The target is a HigA-family addiction module antidote protein from Azospirillum thermophilum, the antitoxin partner of a bacterial toxin-antitoxin pair. The binder is a nanobody of 112 residues. Numbering runs sequentially along each chain, without an antibody numbering scheme.

Target sequence: MIGPNPPVHPGEILREEFLVPLNLTAYAVARDCHVPRTRIERLSRCEGPVTADTALRLGRYFGTGPEFWMNLQSLYDLAMAAQAATDIGAIAPRAA

Starting nanobody: EVQLVESGGGLVQAGGSLRLSCVASGITDRGFYGAWYRQPPGNERDWVATILLSRKYYADSVKGRFTVSRDNAKNTLYLQMNSLEPEDTATYYCWDFRNDIWGQGTLVTVSS

The two are predicted to dock like this:
Amino acid sequence: MIGPNPPVHPGEILREEFLVPLNLTAYAVARDCHVPRTRIERLSRCEGPVTADTALRLGRYFGTGPEFWMNLQSLYDLAMAAQAATDIGAIAPRAA
Amino acid sequence: EVQLVESGGGLVQAGGSLRLSCVASGITDRGFYGAWYRQPPGNERDWVATILLSRKYYADSVKGRFTVSRDNAKNTLYLQMNSLEPEDTATYYCWDFRNDIWGQGTLVTVSS
Repeated sequence: MIGPNPPVHPGEILREEFLVPLNLTAYAVARDCHVPRTRIERLSRCEGPVTADTALRLGRYFGTGPEFWMNLQSLYDLAMAAQAATDIGAIAPRAA
Repeated sequence: EVQLVESGGGLVQAGGSLRLSCVASGITDRGFYGAWYRQPPGNERDWVATILLSRKYYADSVKGRFTVSRDNAKNTLYLQMNSLEPEDTATYYCWDFRNDIWGQGTLVTVSS
């Protein structure tokens, strides 16, 4: 198992671990990160991935570094792909 | 540079308890965001629990028996393991989300 099940979208982490506890709106974050309001709003509703550009901006803004956001996205993507795929176990590992 | 050191593993009888610790050293500028994974002998590493700012997540197989927690003053992540069963036997690793680093692991063996 790669991580939480059901998988946790990075937008849920943004909303529940940053926006809500810090009493920040998606609008305020977008303004201070110099991005369109809708980018942060959609992400906080789990409507699309954290891109590398967004990860850089959120990483600097929240002091987490960009890797925090990219690692959350990678875990989410892997978990979603693993749920969707049924034939991964049929792949024989290639001998060295 | 951030380093993680797990401790607290050992041999315990079924039904017993252990508390694992994961101490982070090096530069950390916002609390410890981390997870516990375990690797049973001969098997792949499997997710156990995650703690972020306030939210905690658990694998179904450990819910109600394991509790993850954090002491930010000590830069330490804990895993309290209760009602241990032989299938909990594994090397337990902690993982730091921010730095994408792993500890070297601590072995837990649960005997019947």

The site on the target includes the N-terminal loop from Met1 to Val8, a helical stretch from Glu12 to Phe18, and a region running from the loop residue Thr64 into a helix bearing Phe68, Asn71, Leu72 and Leu75. All structures and outcomes here are computed predictions, and none comes from an experiment. Each design adds mutations to the working design, meaning the best nanobody so far, and is compared with it.

Q: Is Asp29Glu + Arg55Lys + Phe97Thr predicted to strengthen the nanobody's binding to the target?

A: No, predicted binding stays about the same, and the starting nanobody remains the working design. Position 29 in CDR1 has no lasting contact either way. In CDR2, Lys55 keeps arginine's salt bridge to target Glu12 but loses the one to Glu16. In CDR3, Thr97 gives up phenylalanine's packing on target Phe68, Leu72 and Leu75, keeping its backbone hydrogen bond to Asn71. These losses seem tolerable, perhaps offset by new packing of binder Trp47 on target Ile2.

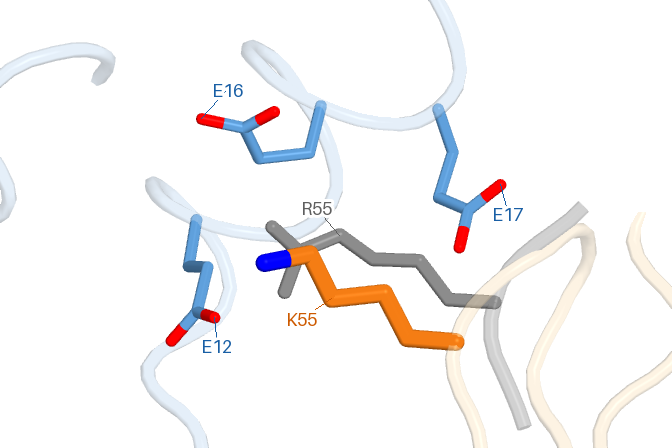
Arg55Lys beside target Glu12, Glu16 and Glu17, with the old side chain gray, the new one orange and target residues blue. Only one of the repeated predictions is pictured each time, with dashes for its possible hydrogen bonds; the text goes by what most predictions agree on, which may be fewer bonds.

Q: Is the modelled interaction likely to be reinforced by Arg30Gly + Tyr33Lys?

A: No, it is likely undermined, and severely. In CDR1, Arg30 rests against target Gly63 and Tyr33 against target Phe68, but the variant cannot be placed reliably on the target. Putting a charged lysine where an aromatic ring meets a nonpolar surface is a plausible cause, though the glycine may contribute.

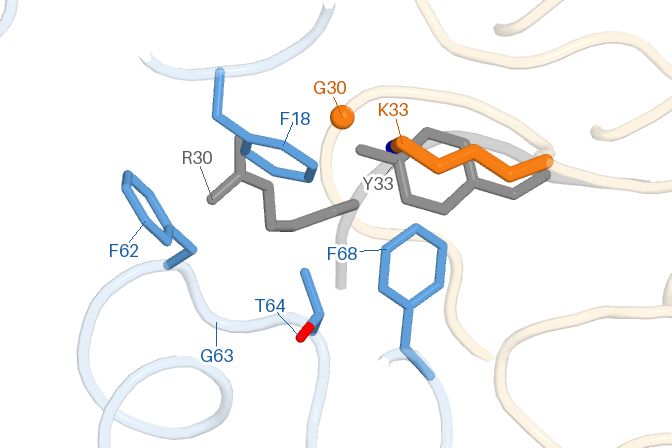
Arg30Gly + Tyr33Lys laid onto the earlier design's pose, with target Phe18, Gly63, Thr64 and Phe68.

Q: Is it correct to say that Arg30Glu + Phe97Val outperforms the working design in predicted binding?

A: No, performance is on par, and the mutations are set aside. Glu30 only grazes target Gly63. Val97 loses touch with target Leu75 but still packs against Phe68 and Leu72 and holds the backbone bond to Asn71. Position 97 apparently does not need an aromatic ring.

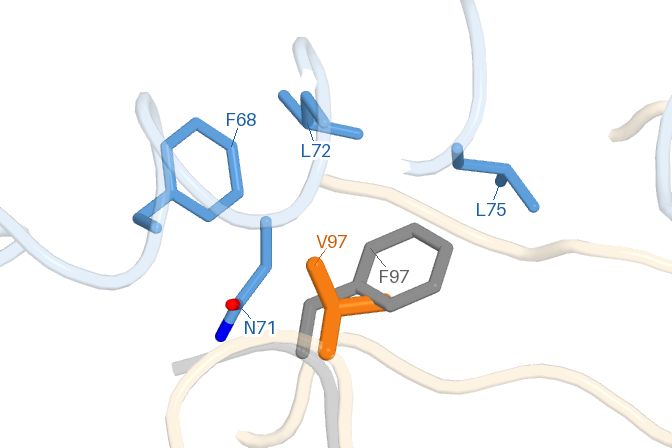
Phe97Val with target Phe68, Asn71, Leu72 and Leu75.

Q: Does Ser54Thr + Phe97Leu help or hurt predicted binding?

A: It helps, and this becomes the working design. Thr54 in CDR2 preserves serine's hydrogen bonds to target Glu17. Leu97 covers target Phe68 and Leu72 and keeps the bond to Asn71, while losing Leu75, and binder Leu53 loses target Phe18. Leucine may fit the nonpolar helix face more comfortably, but the contacts do not explain the gain, and neither mutation can take sole credit.

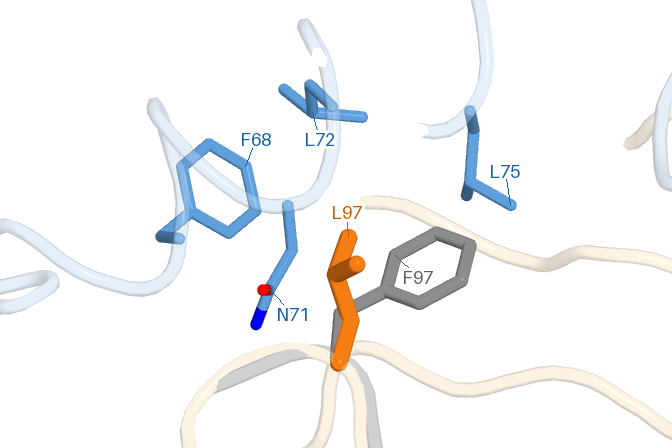
Phe97Leu with target Phe68, Asn71, Leu72 and Leu75.

Q: How does Arg98Gln + Asp100Asn stack up against the working design on predicted binding?

A: Roughly level, so nothing is carried forward. In CDR3, Arg98 hydrogen bonds to the target backbone at Gly63 and Thr64, whereas Gln98 lies against target Phe68 instead. Asn100 only brushes target Asn71, on which Asp100 packs. The exchange appears to be about even.

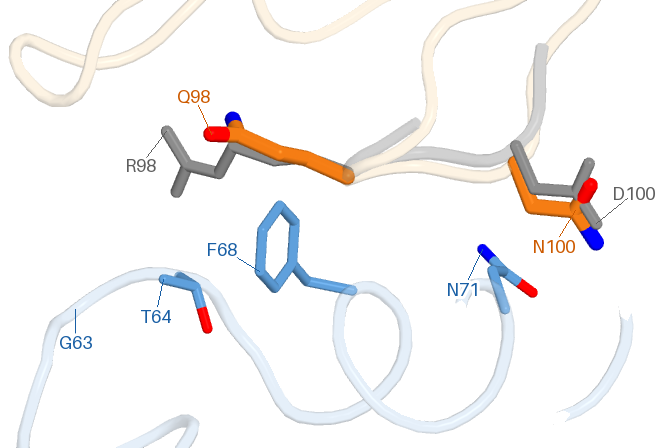
Arg98Gln + Asp100Asn with target Gly63, Thr64, Phe68 and Asn71.

Q: Is Arg98Gln + Asp100Gln expected to strengthen binding?

A: Yes, predicted binding strengthens, and both mutations join the working design. Gln100 packs on target Asn71 and adds a hydrogen bond to it. Gln98 bonds to the backbone of target Thr64, packs on Phe68 and uses its own backbone to bond to Asn71. Binder Arg30 also settles against target Thr64 and Gly65. Only position 100 differs from the previous design, so glutamine's extra methylene probably gives the amide the reach that asparagine lacks.

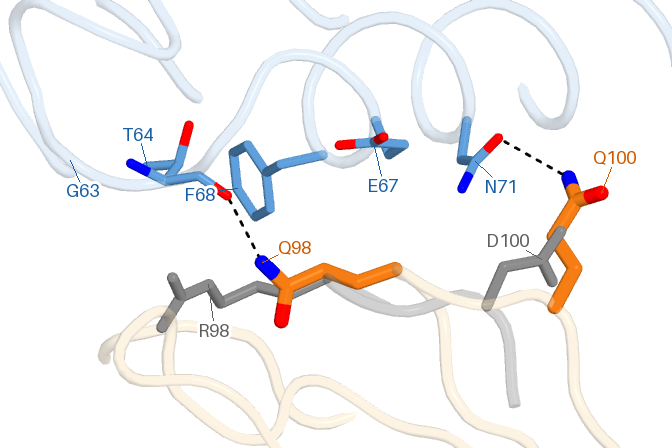
Arg98Gln + Asp100Gln with target Gly63, Thr64, Glu67, Phe68 and Asn71.

Q: Is Arg30Tyr + Tyr33Ser + Leu52Glu likely to reinforce the modelled interaction?

A: No, it is likely weakened a great deal. The working design has Arg30 on target Thr64 and Gly65, Tyr33 on Phe68, and Leu52 of CDR2 on Ile13 and Leu72. The variant has no dependable pose. Removing a ring and bringing a carboxylate to a hydrophobic patch could both be costly, but their effects cannot be separated.

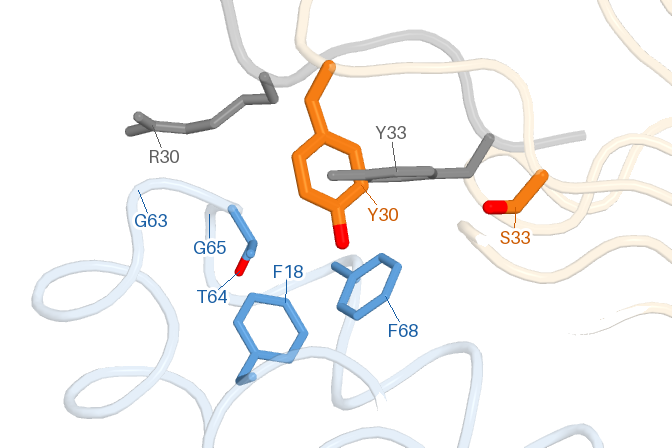
Arg30Tyr + Tyr33Ser with target Phe18, Gly63, Thr64, Gly65 and Phe68.

Q: Is it correct to expect Arg30Pro + Leu52Asp + Gln100Asn to outperform the working design?

A: No, it is predicted to underperform by a wide margin, and its position on the target is uncertain. Asp52 puts a charge where leucine meets target Ile13 and Leu72, Asn100 shortens the side chain that bonds to target Asn71, and Pro30 removes the arginine lying on target Thr64 and Gly65. The acid at 52, a feature shared with the previous design, is a reasonable suspect.

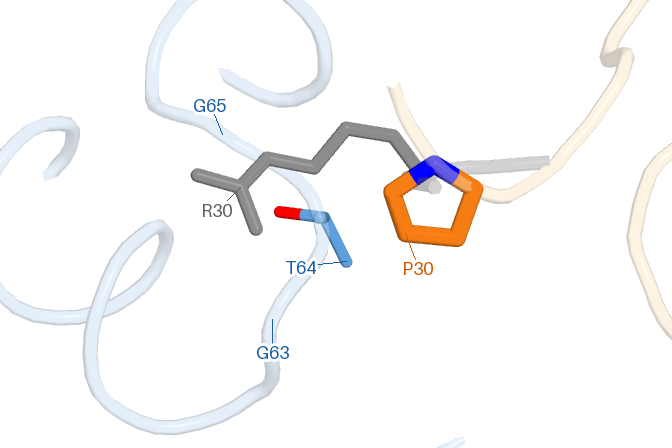
Arg30Pro laid onto the earlier design's pose, with target Gly63, Thr64 and Gly65.

Q: In the prediction, does Thr50Ser + Leu53Arg + Arg55Pro help or hurt?

A: It hurts badly, leaving no trustworthy model of the complex. All three mutations are in CDR2. Thr50 merely skims target Pro4, but Leu53 and Arg55 both pack on target Glu17 and bond to it through their backbones, and Arg55 pairs with Glu12 and Glu16. Proline has neither a charge nor a backbone NH, so it may disrupt both the salt bridges and the loop's shape.

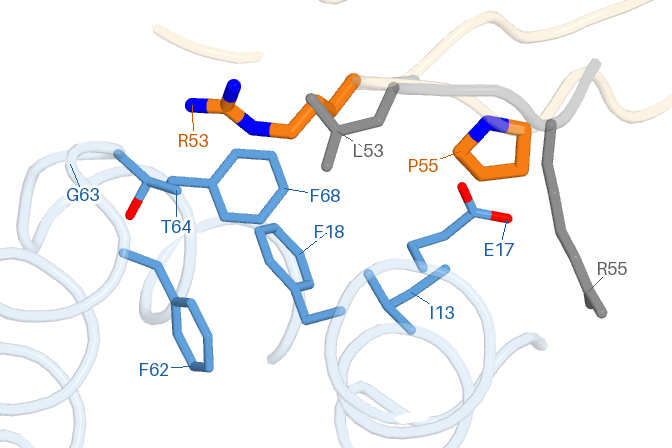
Leu53Arg + Arg55Pro with target Ile13, Glu17, Phe18 and Phe68.

Q: How does Tyr33Gly + Tyr57Asn compare with the working design on predicted binding?

A: Far behind it. Tyr33 packs on target Phe68, and Tyr57 in CDR2 on target Pro4 and Val8. Gly33 just brushes target Glu17, and Asn57 holds no lasting contact. The nanobody shifts and picks up other contacts, such as binder Trp47 on target Asn5, but these apparently cannot replace the two rings.

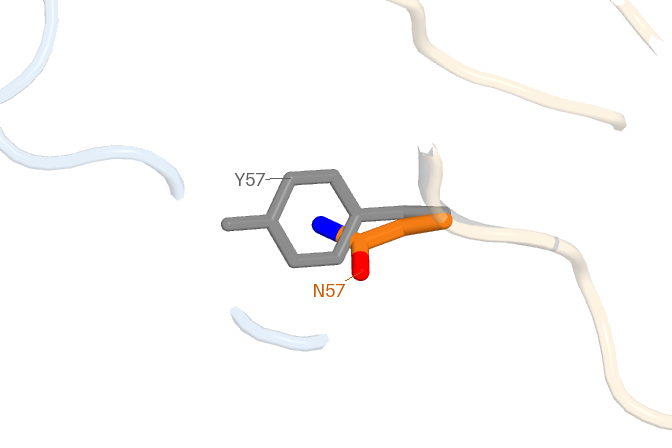
Tyr57Asn, with the old binder laid onto the new pose and no target residue near enough to draw.

Q: Does Lys56Leu + Gln98Glu strengthen predicted binding?

A: No, predicted binding gets much weaker. Position 56 in CDR2 makes no stable contact as either residue. Glu98 keeps the backbone bond to target Asn71 but loses glutamine's bond to Thr64 and its packing on Phe68, while binder Arg30 now bonds to the Thr64 backbone. The lost contacts may matter in this setting, though they do not clearly account for so large a drop.

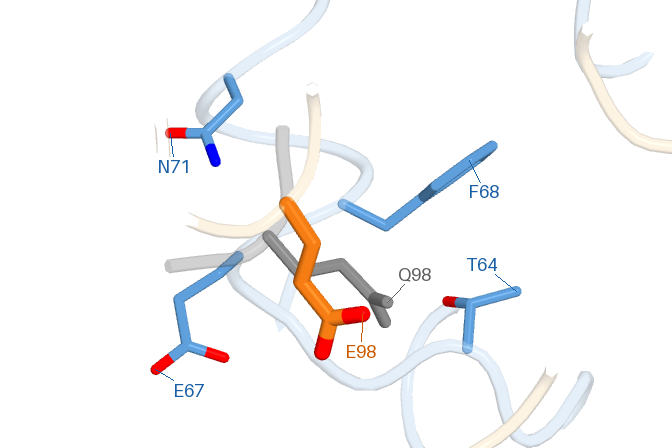
Gln98Glu with target Thr64, Glu67, Phe68 and Asn71.

Q: Is the modelled interaction likely to be reinforced by Arg30Pro + Thr54Ser?

A: No, it is likely left as is, and the working design stays. Pro30 still touches target Thr64, though no longer Gly65. Ser54 keeps the backbone bond to target Glu17 and adds a side-chain one. Since proline is tolerated here, the poor result of Arg30Pro + Leu52Asp + Gln100Asn more probably stems from its other mutations.

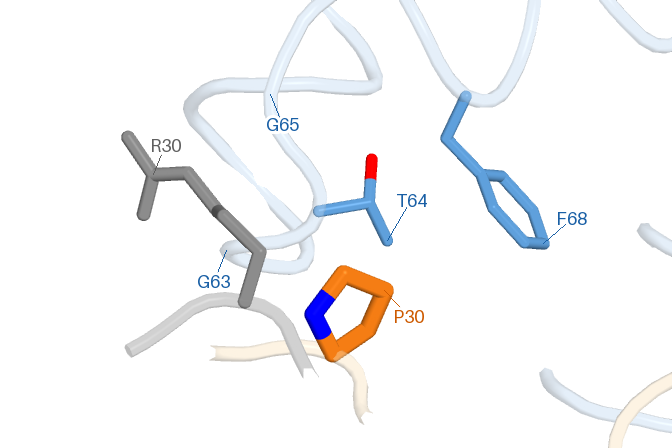
Arg30Pro with target Gly63, Thr64, Gly65 and Phe68.

Q: Is it correct to say that Phe32Leu + Gly34Glu + Gln98Glu outperforms the working design in predicted binding?

A: Yes, it does, and it becomes the working design. In CDR1, Leu32 packs on target Thr64 and Phe68, where Phe32 has no firm contact, and position 34 has none before or after. Binder Tyr33 trades target Phe68 for Leu75, Arg30 lets go of the target, and Glu98 only grazes Phe68 and Asn71. Leu32 may be covering the surface that Gln98 vacates, which could explain why Glu98 is acceptable here, but no mutation is tested alone.

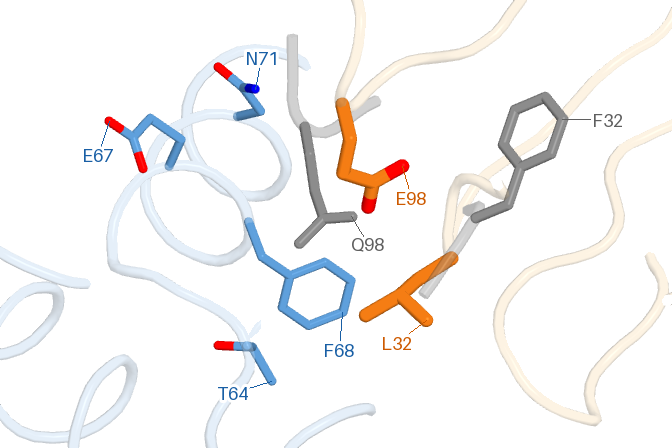
Gln98Glu + Phe32Leu with target Thr64, Glu67, Phe68 and Asn71.

Q: Does Thr54Ser + Arg55Trp help or hurt in the model?

A: It hurts considerably. Trp55 packs on target Glu16 and Glu17, as arginine does, and hydrogen bonds to Glu17, but the salt bridge to Glu12 is gone. Ser54 retains only its side-chain bond to Glu17. Both serine at 54 and lysine at 55 have been tolerated, so a bulky, uncharged ring on this acidic surface is the likelier problem.

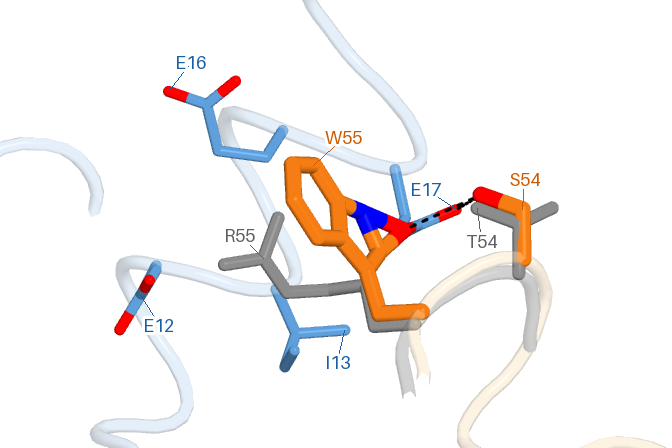
Arg55Trp + Thr54Ser with target Glu12, Ile13, Glu16 and Glu17.

Q: Where does Leu52Asp + Trp95Tyr + Glu98Met stand against the working design on predicted binding?

A: A long way behind. Leu52 nestles among target Ile13, Phe68 and Leu72, while Asp52 abandons them and sits near the like charge of Glu17. In CDR3, Tyr95 loses tryptophan's faint contact with target Leu75, and position 98 stays peripheral. Lost hydrophobic packing plus repulsion at 52 is the most plausible reading.

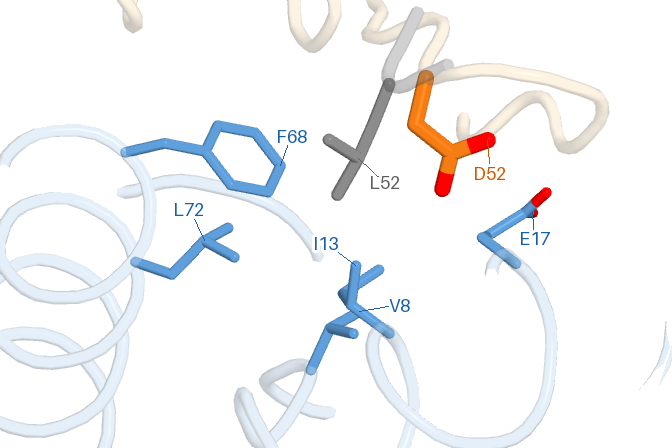
Leu52Asp with target Val8, Ile13, Glu17, Phe68 and Leu72.

Q: Is Leu52Tyr + Tyr57Asn predicted to strengthen binding?

A: No, it is predicted to weaken it sharply. Tyr52 keeps target Ile13 and reaches Val8 but leaves Phe68 and Leu72. Asn57 keeps target Pro4 and loses Val8. Leucine's bridging of the two target helices and tyrosine's broad cover at 57 are both gone, and either loss could be responsible.

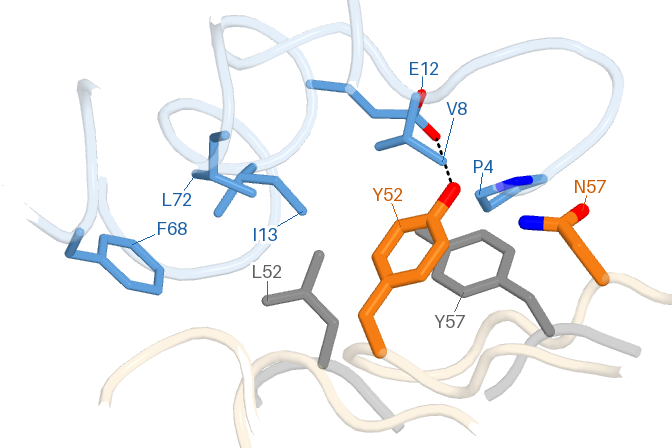
Leu52Tyr + Tyr57Asn with target Pro4, Val8, Glu12, Ile13, Phe68 and Leu72.

Q: Is Leu52Phe + Arg55Thr likely to reinforce the modelled interaction?

A: No, it is likely undermined heavily. Phe52 keeps target Ile13 and Phe68 and adds Glu17 and Phe18, but loses Leu72. Thr55 hydrogen bonds to target Glu17 and forfeits the Glu12 salt bridge. The ring may be too large, the missing charge may be costly, or both.

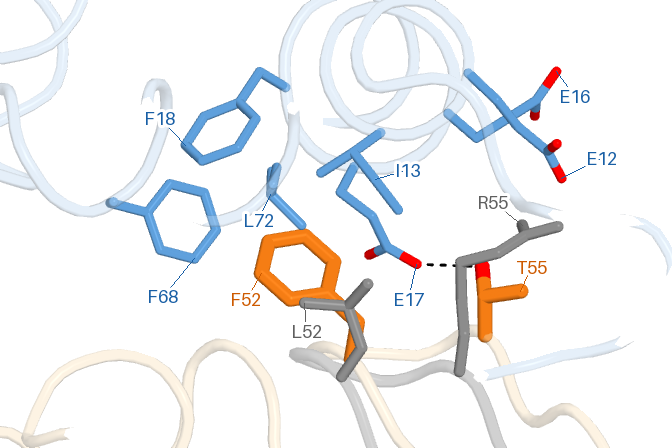
Leu52Phe + Arg55Thr with target Glu12, Ile13, Glu16, Glu17, Phe18, Phe68 and Leu72.

Q: Is it correct to expect Arg30Pro + Lys56Leu to outperform the working design?

A: Yes, it is predicted to do better, and both mutations are kept. Neither position has a lasting target contact before or after. Elsewhere, binder Thr54 gains packing on target Glu17, and Glu98 regains its backbone bond to target Asn71. An indirect effect on loop shape is possible, but the contacts leave the cause open. Leu56 and Glu98, which fare poorly together earlier, now coexist, so their effects seem to depend on the surrounding residues.

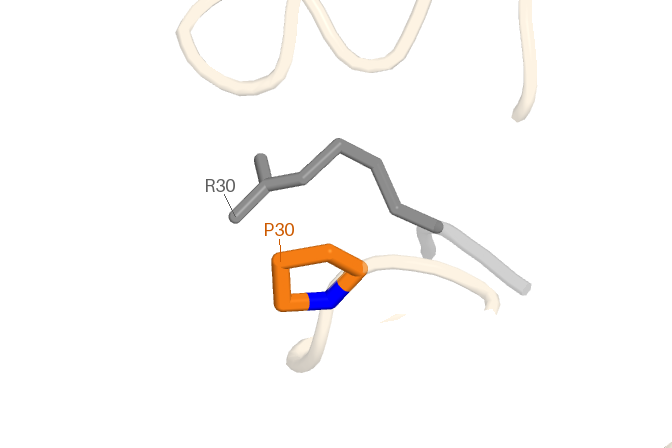
Arg30Pro, with no target residue near enough to draw.

That design is the best overall, with a confidently modelled interface and far better predicted binding than the starting nanobody. Relative to the start, it carries Arg30Pro + Phe32Leu + Gly34Glu + Ser54Thr + Lys56Leu + Phe97Leu + Arg98Glu + Asp100Gln.

Final nanobody: EVQLVESGGGLVQAGGSLRLSCVASGITDPGLYEAWYRQPPGNERDWVATILLTRLYYADSVKGRFTVSRDNAKNTLYLQMNSLEPEDTATYYCWDLENQIWGQGTLVTVSS

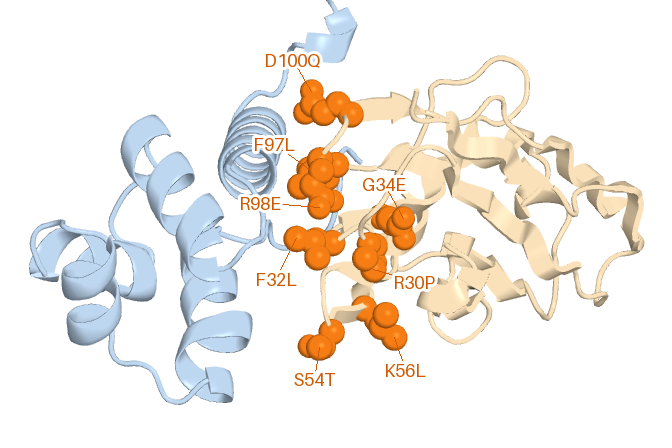
The whole final complex, with the target pale blue, the binder pale orange and side chains that differ from the start as orange spheres.

The predictions favor a binder that covers the target's hydrophobic surface at Ile13, Phe68, Leu72 and Leu75 with leucines at 32, 52 and 97 and a tyrosine at 33, while Tyr57 covers target Pro4 and Val8. Position 97 tolerates smaller residues. For the target's acidic stretch, they favor a positive side chain at 55 to pair with Glu12, and a small hydroxyl residue at 54, beside binder Leu53, to bond with Glu17. At 100, glutamine is preferred to asparagine for reaching target Asn71, while the choice at 98 depends on its neighbors. Framework residues Tyr37, Asp46 and Trp47 hold the target's N-terminus in both the starting and final models, although no mutation tests them.

The predictions argue against acids or aromatic rings at 52, losing the positive charge at 55, and giving up the tyrosine at 33 or 57. Every design with such a change has much weaker predicted binding, though each carries other mutations too, so these warnings rest on recurring patterns.